# Editing a minibinder against a bacterial cysteine dioxygenase

Target sequence: MTMLLQSRKPEVSGTVEGLVNALEAHLRSSKDYAQAERILSQFIPTASDLAAYANFSNDRYSRNLIHRSERFELLLLCWKPGQSSPVHDHRYSWCGVRVIQGSATEVRFMKTPQGTWVPVGHNVARAGELVCSMDTDTHVIGNFETSDLMTLHCYAPPLKNYEVVPNEQTLGATLSRVYNSLQNDAGVGTIL

Starting binder, 82 residues: MEFEYDLDDEDLDNWVLLVYIERRVERAKEKFKNKELLEELEAAAKELSDKIEDGDYTDDDIDKFASKIRELKKEDEKEEKS

The predicted pose of the binder on its target:
């Protein structure tokens, strides 16, 4: 009977299916997010494995659903150069991010006891690397490079249908202005 | 939610922009062949970054930085061809 399962479903990669199944099996009975992070490290979908979900937009980064259950959601996010998330946190969800293609830059912030925000660091993650955070971390993730970025995001439990973005228009306008100024140098991947 | 974004959201945007500029300089370090031209680019980036840290940069400052990078890139490419 199991030998009758079609291995030729053209839109589902065995690696993607394996990742989903492993996360479901683990998160059904556990909230050990260190183990969820290890599962993300063991199943490494390629850009080709995820091609059916990929969607790039000129207006903003895209969020493309791969899987959702009550326990977690798995999404592919696609970012053209210069696109970034707003400053946000994950509201009681664990977030694991694997870079599939390109390089992701994360800028992290903390709130001081005086109520002001301070940056606490940034890092660049390349294809195959992970960025993971707990629900209280505040950050921006973005494509600060010159080629397309694809990132695989796992949220456990699934994010509610909102992210706090009080000044998203301001951040987006500033980054877009800088990106456009740099991009207009001949308009072709010669920009630094 | 009430503690995520205070009245300092502009400062948060400026920090993200500073990181963005740093990333572009790091890319230039990987690509540029001429050390003197790279030093000029680094100086231009520092000038813009200082204004961003002070909160007093303008669109003209961004345009000047972009124009300088384009100029330096062209000069570096000519030296590579020679």
């Amino acid at each position: 009977m199991t030998m009758l399962l079609q291995s030729r479903k053209p839109e589902v990669s065995g690696t993607v299916e394996g990742l989903v199944n492993a996360l479901e099996a683990h998160l059904r009975s556990s909230k050990d997010y260190a183990q969820a992070e290890r599962i993300l490290s063991q199943f490494i979908p390629t850009a080709s494995d995820l091609a059916a979900y990929a969607n790039f937009s000129n207006d903003r980064y895209s969020r493309n659903l791969i899987h959702r259950s009550e326990r977690f959601e798995l999404l592919l996010l696609c970012w053209k150069p210069g696109q970034s998330s707003p400053v946000h946190d994950h509201r009681y969800s664990w977030c694991g991010v694997r870079v599939i293609q390109g390089s992701a830059t994360e800028v992290r912030f903390m709130k001081t006891p005086q109520g002001t925000w301070v940056p606490v660091g940034h890092n660049v993650a390349r294809a195959g690397e992970l960025v993971c955070s707990m629900d209280t971390d505040t950050h921006v993730i973005g494509n600060f490079e010159t080629s397309d970025l694809m990132t695989l995001h796992c949220y456990a439990p699934p994010l509610k249908n909102y992210e706090v973005v009080p000044n998203e228009q301001t951040l987006g306008a500033t980054l877009s202005r800088v990106y456009n100024s740099l991009q207009n140098d001949a308009g072709v991947g010669t920009i630094l | 939610m009430e503690f995520e974004y205070d009245l300092d959201d502009e400062d948060l945007d400026n920090w993200v922009l500073l990181v963005y500029i740093e990333r572009r300089v790091e890319r230039a370090k990987e690509k540029f062949k001429n050390k003197e031209l790279l030093e000029e680019l680094e100086a231009a980036a520092k000038e813009l970054s200082d204004k961003i840290e002070d909160g007093d940069y303008t669109d003209d400052d961004i345009d000047k930085f972009a124009s300088k990078i384009r100029e330096l890139k062209k000069e570096d490419e000519k030296e590579e061809k020679s």

The binder's first helix lies across a largely nonpolar target surface that includes V107, F109, F144, L171 and V178. Its N-terminal loop reaches target W117, and its third helix meets target R177, S181 and L192. All structures and binding effects here are inferred by computation, not observed.

## V19S/R70H

What happens with serine at binder position 19 and histidine at 70?

Computed binding goes down sharply, and no reliable pose emerges. In helix 1, V19 rests against target V107, H122 and F144. In helix 3, R70 hydrogen-bonds to the backbone of target S181. Serine offers less nonpolar surface and histidine less reach, so either edit could be responsible.

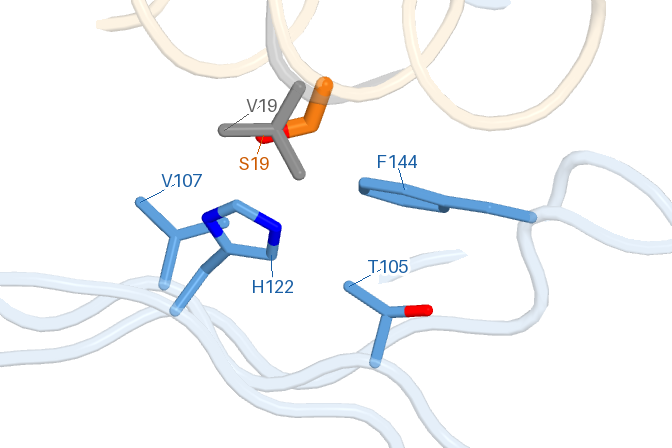
V19S overlaid on the earlier pose near target V107, H122 and F144, with the old side chain gray, the new one orange and target residues blue. Each close-up shows one of several predicted models, with close polar atoms joined by dashes; the text counts only contacts that most of the models share.

## D13F/E22D

How does helix 1 respond to D13F/E22D?

The modelled interaction gets weaker. F13 touches target L171 and T174, but cannot make the aspartate's hydrogen bond to the L171 backbone. Position 22 only grazes target H122 either way. Binder R24 and R27 also lose hydrogen bonds, and the added nonpolar contact apparently fails to compensate.

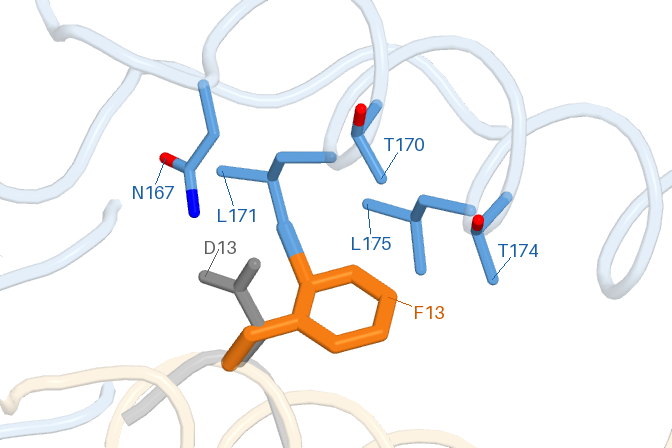
D13F beside target L171, T174 and L175.

## D6P/W15Y

What do proline in the N-terminal loop and tyrosine in helix 1 do together?

This variant ranks higher and becomes the current lead. P6 settles against target T112 and T116, where aspartate had little contact. Y15 keeps tryptophan's contacts with target F109 and P119 and adds V107. The pose shifts, and binder L7 gains a backbone hydrogen bond with target W117. Proline may steady the loop, though neither edit is tested alone.

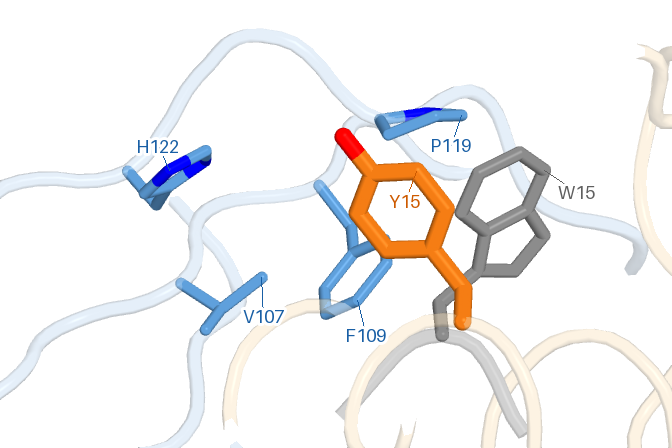
W15Y among target V107, F109, P119 and H122.

## Y20P

What follows when Y20 becomes proline?

The modelled interaction gets much weaker, with no dependable pose. Y20 lies against target F144, L175, V178 and Y179. Proline probably both empties that space and disrupts helix 1, since it has no backbone NH to donate.

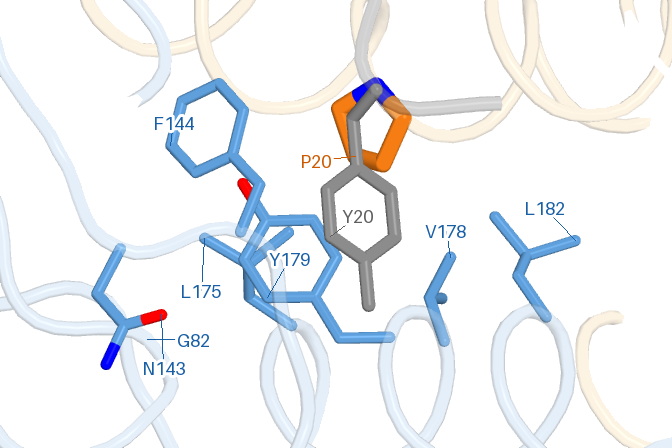
Y20P near target F144, L175, V178 and Y179.

## L12I/D63Q

How do isoleucine at 12 and glutamine at 63 fare?

They rank lower. I12, in helix 1, keeps target F109 and W117 but loses V87, perhaps because isoleucine branches closer to the backbone. In helix 3, position 63 goes from brushing target S181 and N184 to no lasting contact.

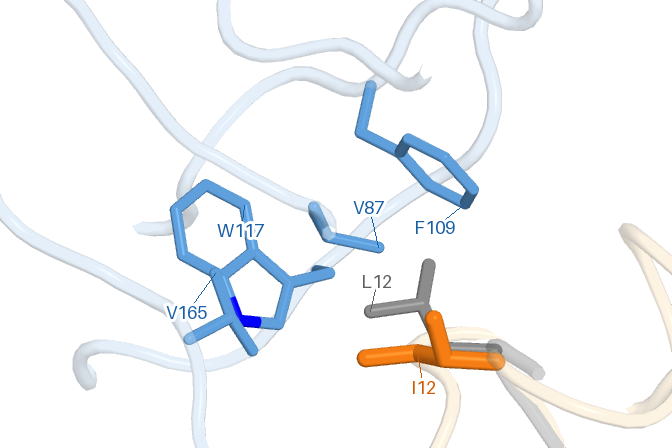
L12I with target V87, F109, W117 and V165.

## R24Q

What changes when helix 1 carries glutamine at 24?

Computed binding goes up, and R24Q joins the current lead. Arginine touches target Y179, L182 and L192 and hydrogen-bonds to the L192 backbone. Glutamine keeps L182 and bonds to the target F144 backbone instead, as binder R27 now does too. The shorter, neutral side chain may fit this backbone edge better.

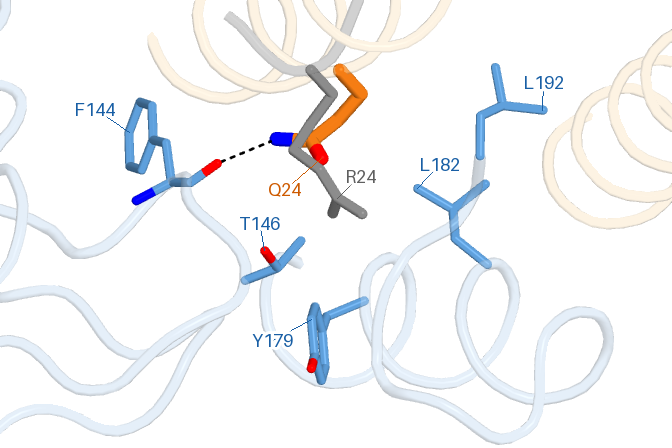
R24Q near target F144, Y179, L182 and L192.

## R70K

Does it matter which basic residue occupies position 70?

The ranking hardly moves, so R70 stays. Arginine bonds to the target S181 backbone and forms a salt bridge with target D185. Lysine trades these for a hydrogen bond to the target Q183 backbone, apparently an even exchange.

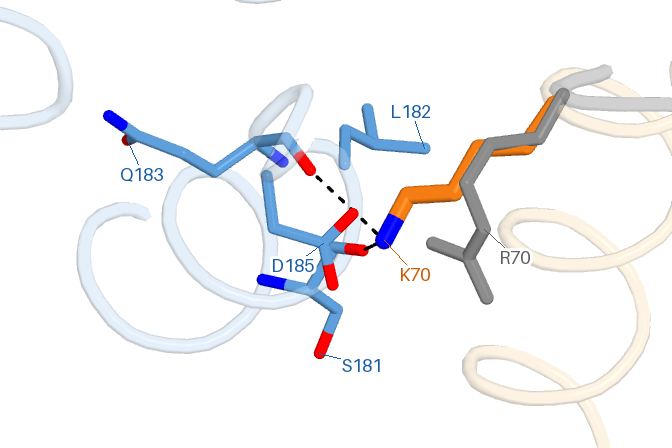
R70K beside target S181, Q183 and D185.

## K73M

What does methionine do at position 73 of helix 3?

The modelled interaction gets stronger, and the edit is kept. Lysine only skims the target's C-terminal tail, whereas methionine nestles against its I191 and L192. A flexible, uncharged chain plausibly suits these greasy neighbours better.

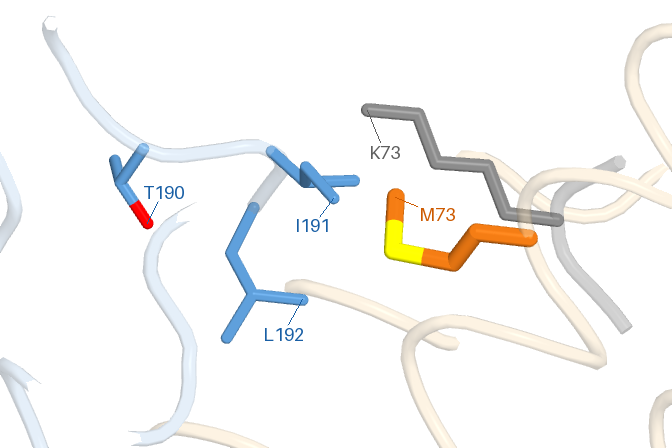
K73M with target T190, I191 and L192.

## L7D/D63N

What comes of aspartate at loop position 7 and asparagine at 63?

Computed binding goes down steeply, and the pose shifts. L7's backbone bond to target W117 disappears, along with its packing against W117 and P119. N63 retains neither the salt bridge to target R177 nor the hydrogen bond to target S181 that D63 makes in the current lead. Both sites lose their hold, so the cost cannot be pinned on one.

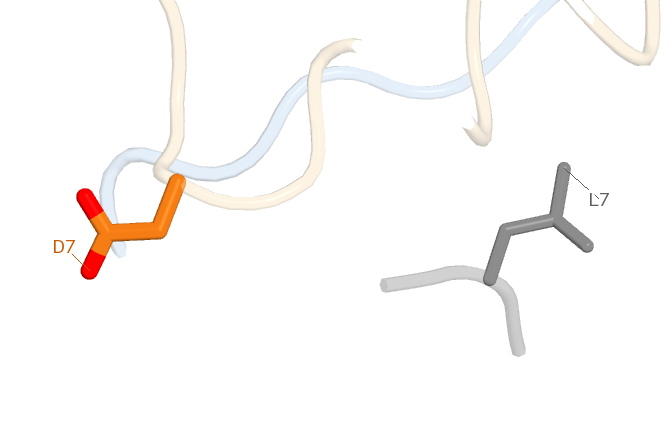
L7D with the old binder overlaid on the new pose and no target residue near enough to draw.

## L12M

How does methionine compare with leucine at 12?

Computed binding is essentially unchanged, and the current lead stands. M12 keeps target V87, F109 and W117 and also reaches V165, but the extra contact brings no clear benefit.

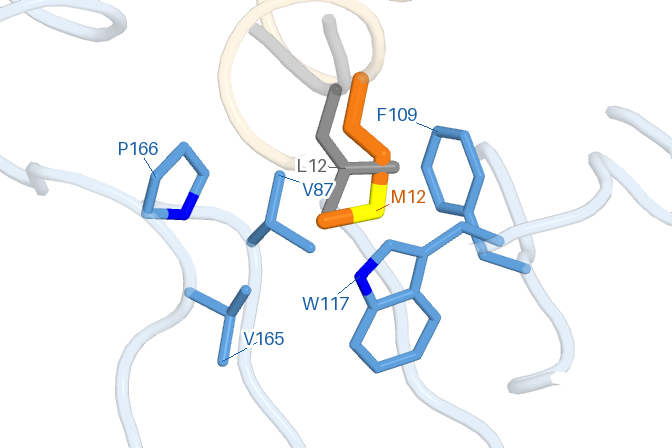
L12M among target V87, F109, W117 and V165.

## L12M/Y20M

And what if positions 12 and 20 both become methionine?

The pair ranks higher, and both edits carry forward. M12 again adds target V165. M20 keeps target F144, L175 and V178 while exchanging G82 for Y179. Since L12M alone is neutral, the gain probably comes from Y20M or the combination. A flexible chain may fit this hydrophobic patch more closely than a rigid ring.

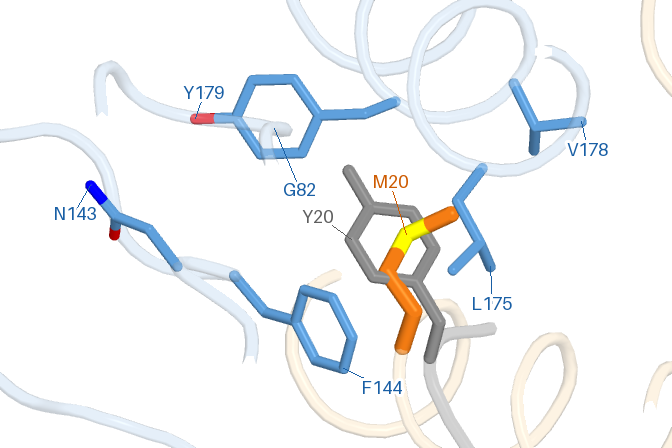
Y20M near target G82, F144, L175, V178 and Y179.

## D9P/D56I

What is the effect of proline at 9, early in helix 1, with isoleucine at loop position 56?

Computed binding goes down. P9 gives up aspartate's hydrogen bond to target W117, and binder L7 stops packing against that ring. Position 56 stays clear of the target with either residue, making D9P the likelier cause.

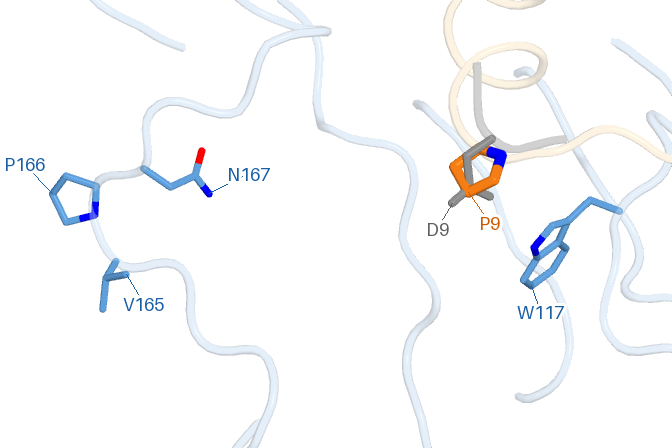
D9P near target W117, V165, P166 and N167.

## I62V/D63Q

How does helix 3 take I62V/D63Q?

The variant ranks about level, and neither edit is kept. The smaller V62 still touches target V178, and this time Q63 preserves the hydrogen bond to target S181. With those roles filled, little seems to change.

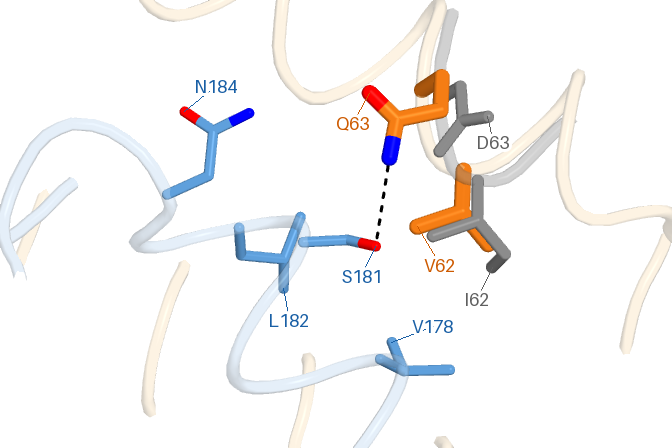
I62V/D63Q beside target V178, S181, L182 and N184.

## Y5Q

What happens when the loop's Y5 becomes glutamine?

The modelled interaction gets weaker. Tyrosine rests on target P119, while glutamine finds no stable partner. Binder P6 also loses target T116, and binder D9 loses its bond to target W117, suggesting that the ring helps position the whole loop.

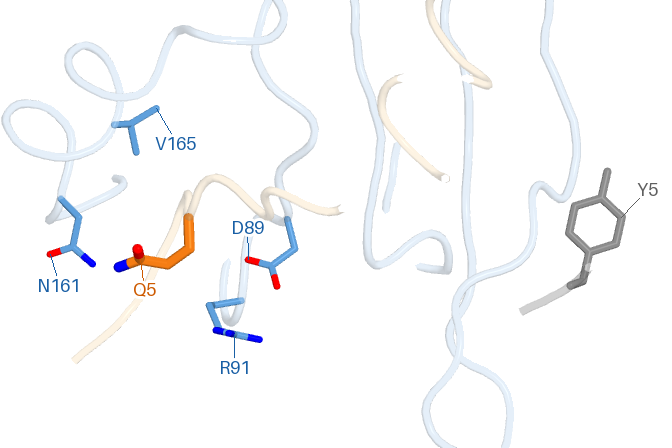
Y5Q near target D89, R91, N161 and V165, with the old binder overlaid on the new pose.

## M20I/R70N

What results from isoleucine at 20 and asparagine at 70?

The variant ranks far lower. I20 keeps target F144 and L175 but no longer reaches V178 or Y179. N70 touches only target A186, giving up the bond to the S181 backbone, the D185 salt bridge and the I191 contact. Both replacements are shorter, and either loss of reach could matter.

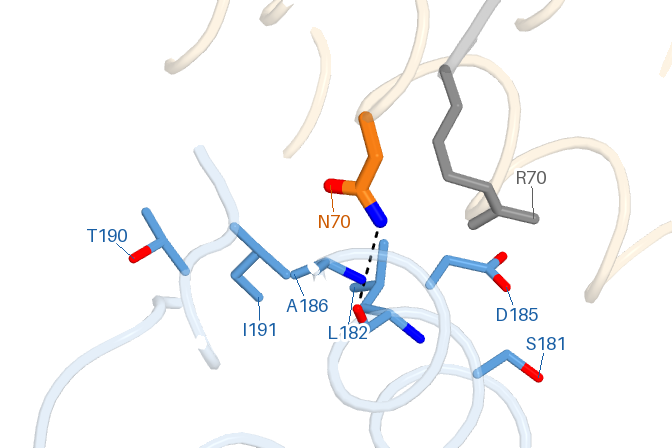
R70N near target S181, D185, A186 and I191.

## The final design

The best design carries D6P/L12M/W15Y/Y20M/R24Q/K73M. It ranks far above the start, and its interface is predicted with confidence.

Final sequence: MEFEYPLDDEDMDNYVLLVMIERQVERAKEKFKNKELLEELEAAAKELSDKIEDGDYTDDDIDKFASKIRELMKEDEKEEKS

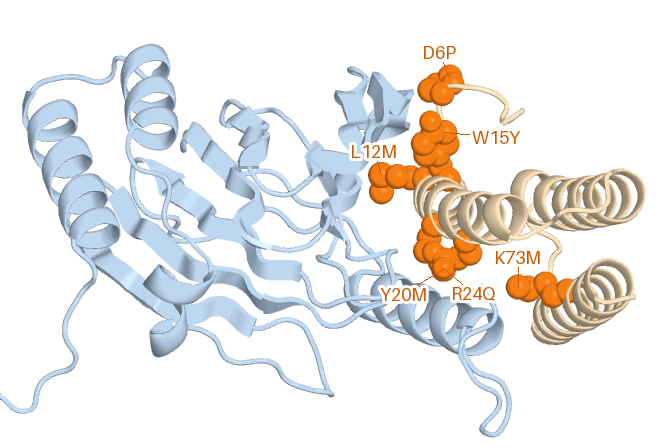
The final complex, with the target pale blue, the binder pale orange and side chains that differ from the start as orange spheres.

## What does this target want from a binder?

The predictions favor a nonpolar face on helix 1. Leucine or methionine at binder position 12, with Y15, V16 and V19, covers the target surface around V107 and F109. Position 20 does best with methionine, spanning target F144, L175, V178 and Y179. Beside it, glutamine at 24 is preferred to arginine and bonds to the target F144 backbone.

Near the binder's N-terminus, the models favor Y5, P6 and L7 lying along target T116, W117 and P119, with binder D9 hydrogen-bonding to W117.

In helix 3, they favor methionine at 73 against the target's hydrophobic tail and a long basic residue at 70. Isoleucine or valine serves at 62, and aspartate or glutamine can bond to target S181 from 63.

The predictions argue against proline at 20 and glutamine at 5. Less certainly, because these edits come in pairs, they discourage small polar residues at 7 and 19, isoleucine at 12 or 20, shorter side chains at 70, and removing the hydrogen-bonding aspartates at 9 and 13.